The target is a DUF3253 domain-containing protein from Alphaproteobacteria.

Target sequence: MIDTNDADQNAASSGANAIGTSDPVAVDPVASVILEVLGAAKPGGFVSPEEVARAVAEARRKRNDPPDLWRRYLAAVKQQAIHLARAGEIQVLRKGQPVGDPARVKGVIRYRLPS

Starting nanobody, numbered sequentially along the chain: QVQLVESGGGLVQAGDSLRLSCAASGRTRSTLLGGWFRQALGKEREFVAVISWSLGVTYYTDSVKGRFTISRDNAKNTVYLQMNSLKPEDTAVYYCARSLYVVHIDDFGPSDASYWGQGTQVTVSS

The predicted pose of the binder on its target:
């Protein structure tokens, strides 16, 4: 519970593991789950941020975690998806169409691997 | 930067089992897929099995379904291929592969691998 370096190491932020800080040797754990979920989906299929967040939650679930644990990861999933989309590794879609700026999209979004 | 070392090949009789191992050195979080391919004499290298590293989702070529099992051990940075009920048709050099990128798991081919092992011979006598 207690962080040994509390003053400045308050690393409870989902952004601390952003893909943009990783070189080709290492990938953010949430970004890895996004890519793997999309890789397991049918070609041309869409994946929701909730589906990815649920996969993250199941990979990290502990015995007494609540059924809605996935909600805790939703922001991290969306942030990592923006980074991946800007790198060209995934597409963020709204109404079935790739968005121009994934950081500014509003409404219901989906993810897929580029064709 | 990533070096893959295969082990576990050998000569066995039809019906026997073998377990192949592929240990990776270097930065372990750079690869998203681990897989196995094989190449029989006079044939092209063909896909056998793949596993997604974080999720453990697997996919197999049809001829090995039900007989082969791919798995991974994150702590040892190792991918395994358990091969049961071996047939002479399984005779080949087996190559492990790792990919820095994900493609659709049912479309993982040789051109998608980022790193290859040097191969280990599996020979199944009738």
């Amino acid at each position: 519970m207690i962080d040994t370096n509390d003053a400045d190491q308050n690393a409870a932020s989902s952004g601390a593991n952003a893909i943009g800080t990783s070189d080709p040797v290492a990938v953010d754990p949430v970004a890895s789950v996004i890519l793997e979920v999309l890789g397991a989906a049918k070609p041309g299929g869409f994946v929701s941020p909730e589906e990815v967040a649920r996969a993250v939650a199941e990979a990290r679930r502990k015995r007494n975690d609540p059924p809605d644990l996935w909600r805790r990861y939703l922001a991290a999933v969306k942030q990592q998806a923006i980074h991946l989309a800007r790198a060209g590794e995934i597409q963020v879609l709204r109404k079935g169409q790739p968005v121009g700026d994934p950081a500014r999209v509003k409404g219901v979004i989906r993810y897929r691997l580029p064709s | 930067q990533v070096q893959l070392v295969e082990s576990g090949g050998g000569l066995v009789q039809a019906g026997d089992s073998l377990r192949l191992s592929c240990a990776a050195s270097g930065r372990t979080r750079s690869t998203l897929l681990g897989g196995w391919f094989r190449q029989a004499l006079g044939k092209e290298r063909e896909f056998v099995a793949v596993i997604s590293w974080s999720l453990g989702v697997t996919y197999y070529t049809d001829s090995v379904k039900g007989r082969f099992t791919i798995s991974r051990d994150n702590a040892k940075n190792t991918v395994y291929l358990q091969m049961n009920s071996l047939k002479p048709e399984d005779t080949a050099v087996y190559y492990c592969a790792r990919s820095l990128y994900v493609v659709h798991i049912d479309d993982f081919g040789p051109s998608d691998a980022s790193y290859w092992g040097q191969g280990t011979q599996v020979t199944v006598s009738s």

None of these binders has been made or assayed, and every structure and binding effect described is a prediction.

The first candidate carries I105F in CDR3, where Ile105 lies against target Ala40 and forms a backbone hydrogen bond with Gly39. Predicted binding under I105F is greatly improved, and this design becomes the incumbent. Phe105 keeps the bond and covers both Gly39 and Ala40, while a shift in pose brings binder Asp106 against target Pro43. These small helix residues probably offer a shallow surface that suits a flat ring.

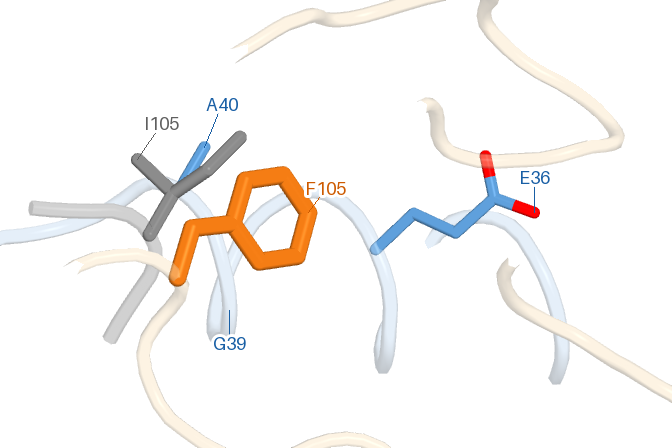
I105F beside target Glu36, Gly39 and Ala40, with the old side chain gray, the new one orange and target residues blue. Each close-up shows one of several predicted models, with close polar atoms joined by dashes; the text counts only contacts that most of the models share.

R27M+H104I replaces CDR1 Arg27, which only grazes target Asp23, and CDR3 His104, which hydrogen-bonds to the backbone of target Leu38 and Ala41 and rests on Pro43 and Leu113. After these substitutions, the binder is predicted to hold the target far more loosely than the incumbent does. No reliable pose emerges. Isoleucine cannot make histidine's side-chain hydrogen bonds, a plausible cause, although R27M may contribute.

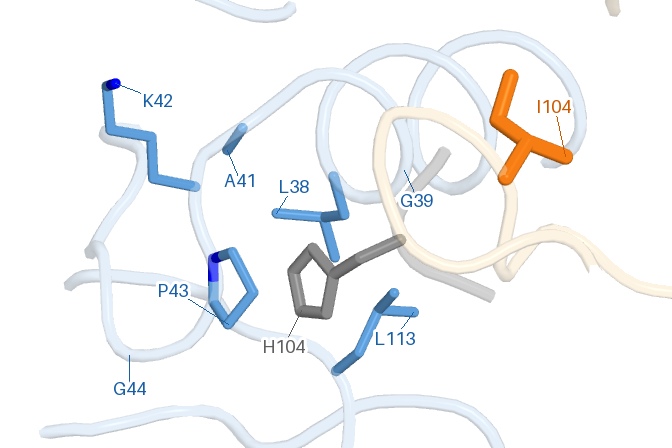
H104I, overlaid on the earlier pose, near target Leu38, Ala41, Pro43 and Leu113.

F105D puts a carboxylate in place of the ring covering target Gly39 and Ala40. Its computed effect on binding, judged against the incumbent, is a large reduction. The model cannot place the binder with confidence. Aspartate probably pays to shed water against a nonpolar patch, and target Glu36 nearby may repel it.

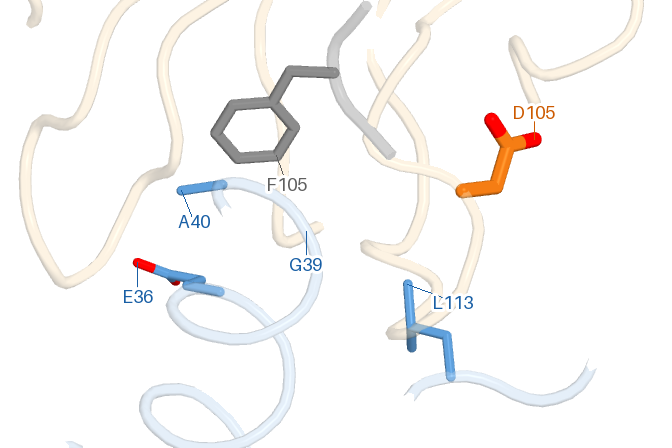
F105D, overlaid on the earlier pose, near target Glu36, Gly39, Ala40 and Leu113.

R27Y+F105L changes the same ring along with Arg27, at the fringe of target Asp23. With the pair introduced, predicted affinity falls sharply. Tyr27 finds no lasting partner, and Leu105 keeps the backbone bond but packs only on Ala40, as isoleucine did. Binder Ser52 also loses its hydrogen bond to target Glu36. Poorer coverage of Gly39 may matter, though neither substitution is isolated.

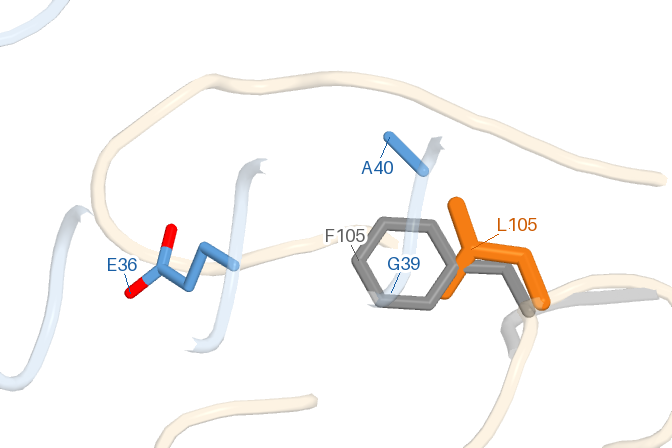
F105L beside target Glu36, Gly39 and Ala40.

Y101K+V102M alters two CDR3 neighbors: Tyr101 has no steady contact, and Val102 touches target Leu35. In the modelled assessment, this candidate outperforms the incumbent and replaces it. Lys101 also lacks a steady contact, whereas Met102 reaches Leu35, Glu36, Gly39 and Leu113. The longer, flexible side chain probably fills space that valine leaves empty, but the gain belongs to the pair.

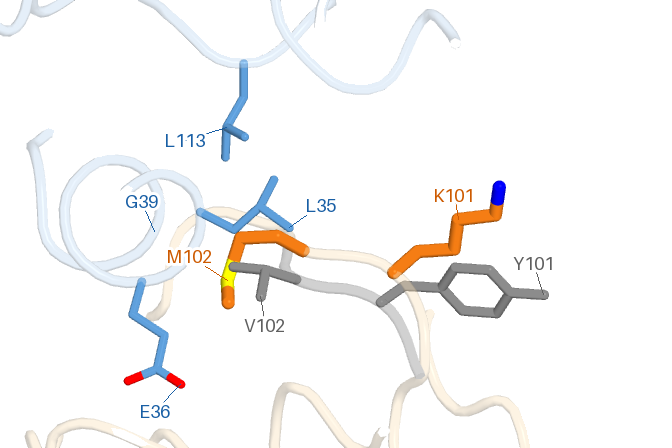
Y101K+V102M with target Leu35, Glu36, Gly39 and Leu113.

S30F+H104F replaces CDR1 Ser30, which touches target Ala26, and His104, the partner of the target's Leu38 and Ala41 backbone. The combination appears strongly unfavorable to predicted binding. Phe30 meets target Val25, and Phe104 lies against Ala41, Lys42, Pro43 and Leu113 without either hydrogen bond. Nonpolar packing seems a poor exchange for those bonds, although S30F may share responsibility.

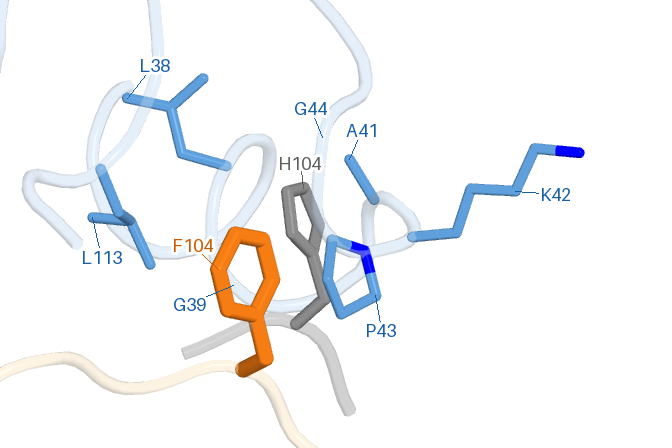
H104F near target Leu38, Ala41, Lys42, Pro43 and Leu113.

L55F enlarges CDR2 Leu55, which packs on target Val33 and Glu36 and bonds to Glu36 through its backbone. Predicted binding under L55F is essentially preserved, and the incumbent stays. Phe55 makes the same contacts, suggesting that this site accepts either hydrophobic shape without rewarding the extra size.

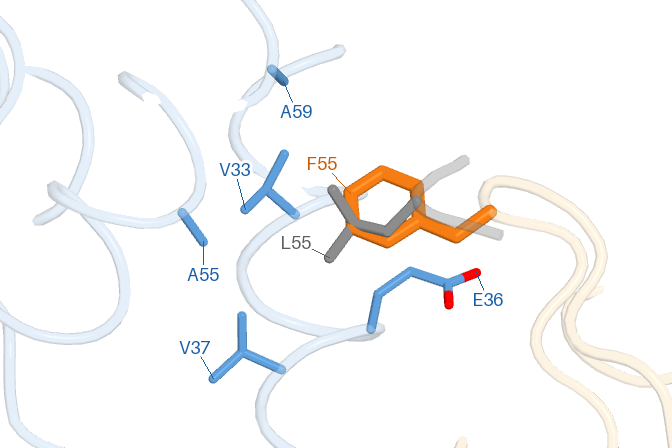
L55F among target Val33, Glu36, Val37, Ala55 and Ala59.

H104I+F105I replaces both the histidine bonded to the target backbone and the ring over Gly39 and Ala40. After this change, the binder is expected to hold on much more loosely than the incumbent. Ile104 touches target Gly39 and Leu113 but forms no hydrogen bonds, Ile105 retains only its backbone bond, and binder Asp106 leaves Pro43. Both positions probably contribute, since reverting to Ile105 undoes an earlier gain.

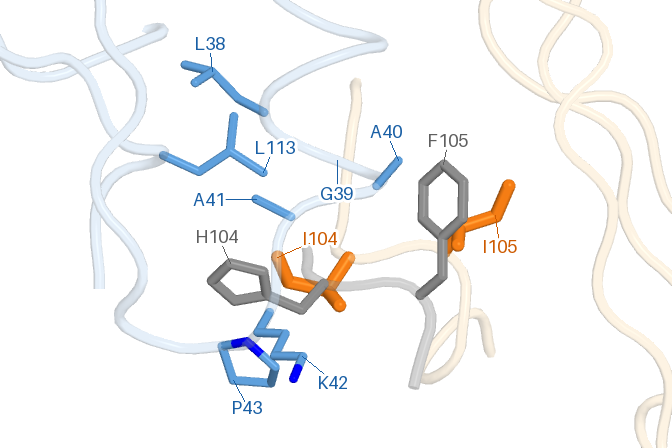
H104I+F105I along target Leu38 to Pro43 and Leu113.

L32Y+S54Y replaces CDR1 Leu32, which rests on target Leu35, and CDR2 Ser54, whose backbone bonds to Glu36. The predicted effect on binding is about neutral, so neither is kept. Tyr32 still meets Leu35, while Tyr54 retains the bond and adds packing on target Pro29, Ser32 and Val33. The contacts do not explain why the added surface brings no gain.

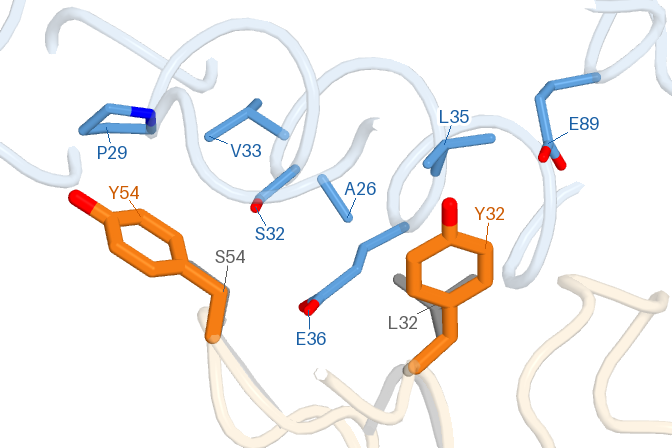
L32Y+S54Y near target Pro29, Ser32, Val33, Leu35 and Glu36.

S52G+F105W removes the CDR2 serine side chain that touches and hydrogen-bonds to target Glu36, and enlarges the ring over Gly39 and Ala40. With both introduced, computed affinity falls. Gly52 scarcely reaches Glu36, but the backbones of binder Gly56 and Val57 now bond to it. Trp105 keeps phenylalanine's contacts and extends to Glu36. The indole may be too bulky, though this pair alone cannot establish that.

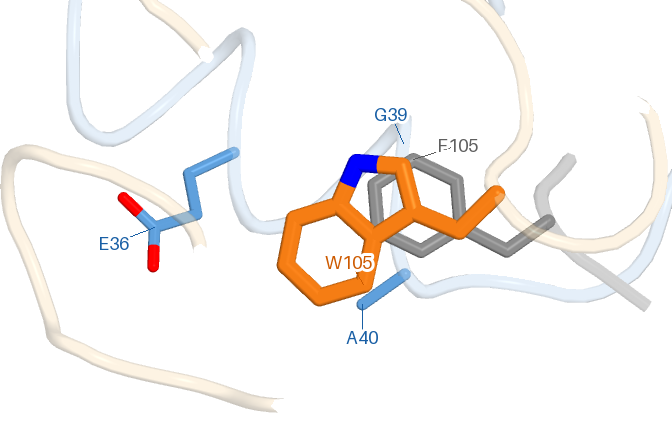
F105W beside target Glu36, Gly39 and Ala40.

L32T+H104K changes the leucine resting on target Leu35 and the histidine bonded to Leu38 and Ala41. As modelled, this candidate underperforms the incumbent. Thr32 loses Leu35 and merely brushes Glu36. Lys104 bonds to the backbone of target Ala41 and Lys42 and touches Leu113, but gives up Leu38 and Pro43. A donor that partly replaces histidine may explain why the loss is milder than in candidates with nonpolar residues here.

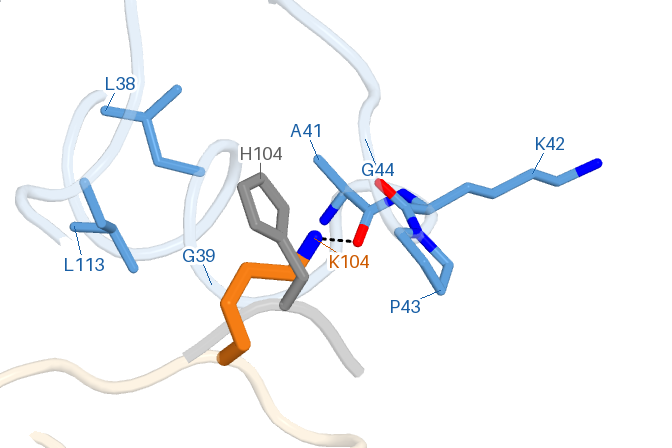
H104K near target Leu38, Ala41, Lys42, Pro43 and Leu113.

D106N removes the charge from CDR3 Asp106, which lies against target Pro43. It seems largely inconsequential for predicted binding and is not retained. Asn106 makes the same contact, which probably depends more on shape than on charge.

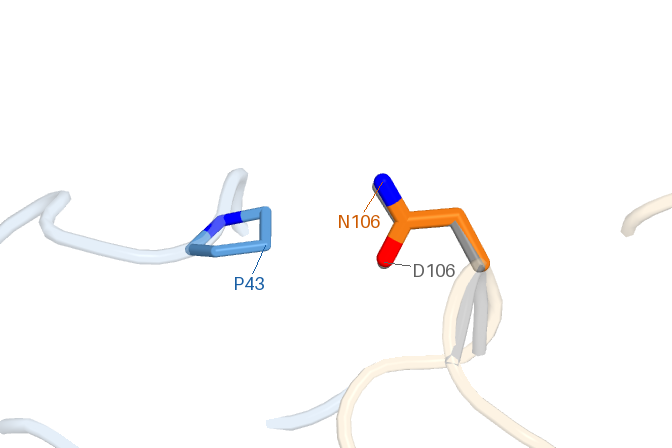
D106N beside target Pro43, with the old binder overlaid on the new pose.

S52G+S99A removes the Ser52 hydrogen bond to target Glu36 and changes CDR3 Ser99, which has no steady contact. Predicted binding under this pair is improved, making it the new incumbent. Ala99 makes no steady contact either. Binder Gly56 and Val57 again form backbone bonds to Glu36, and binder Ser54 touches target Ser32. Glycine probably lets CDR2 close around the carboxylate. The same rearrangement accompanied a loss with F105W, which suggests that tryptophan was costly, that Ala99 helps indirectly, or both.

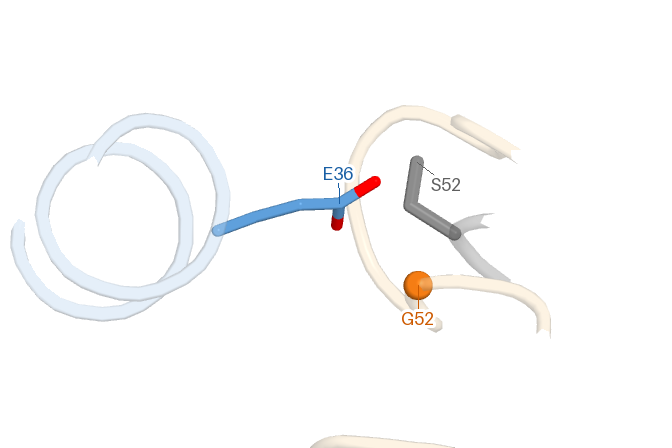
S52G beside target Glu36.

L55Y places a phenol where Leu55 packs on target Val33 and Glu36. After L55Y, the binder is predicted to grip far more loosely than the incumbent. Tyr55 keeps the backbone bond and packing with Glu36 but leaves Val33 for target Ala55, Glu58 and Ala59. Phenylalanine was tolerated, albeit before S52G+S99A, so the hydroxyl may be what displaces the ring from its nonpolar site.

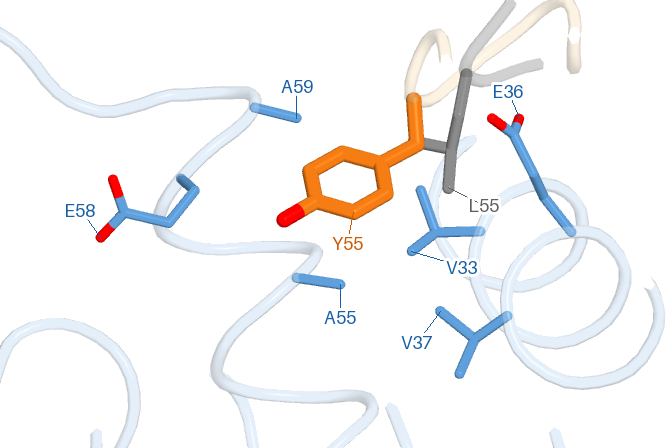
L55Y among target Val33, Glu36, Val37, Ala55, Glu58 and Ala59.

L55H+M102R replaces the leucine on target Val33 and Glu36 and the methionine spanning Leu35, Glu36, Gly39 and Leu113. The computed effect on binding is a large reduction. No dependable pose is found. Both substitutions bring polar groups to mainly hydrophobic contacts, and either could be responsible.

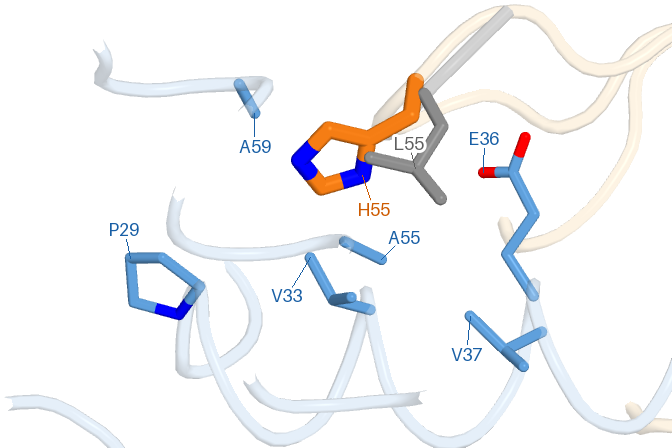
L55H, overlaid on the earlier pose, near target Val33, Glu36, Val37 and Ala55.

The best design overall carries S52G+S99A+Y101K+V102M+F105 in place of the original isoleucine at that last position. It has a confidently modelled interface and is predicted to bind far better than the starting nanobody.

Final sequence: QVQLVESGGGLVQAGDSLRLSCAASGRTRSTLLGGWFRQALGKEREFVAVIGWSLGVTYYTDSVKGRFTISRDNAKNTVYLQMNSLKPEDTAVYYCARALKMVHFDDFGPSDASYWGQGTQVTVSS

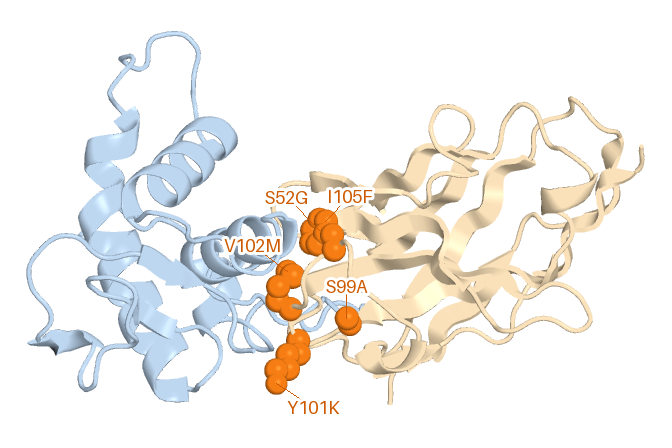
The final complex, with the target pale blue, the binder pale orange and side chains that differ from the start as orange spheres.

The predictions favor a binder that follows the target helix from Ser32 to Ala40 and engages the loop just beyond it. In CDR3, they favor phenylalanine at 105 over target Gly39 and Ala40, histidine at 104 to bond with the Leu38 and Ala41 backbone, and a long hydrophobic residue such as methionine at 102 between Leu35 and Leu113. Position 106 accepts aspartate or asparagine. In CDR2, they favor backbone hydrogen bonds from positions 54 to 57 around target Glu36, seen with glycine at 52, and leucine or possibly phenylalanine at 55 against Val33. Leucine or tyrosine at binder position 32 maintains contact with Leu35.

The predictions argue against aspartate or isoleucine at 105 and tyrosine at 55. With less certainty, because these substitutions come only in pairs, they also disfavor replacing His104, leucine or tryptophan at 105, histidine at 55 and arginine at 102.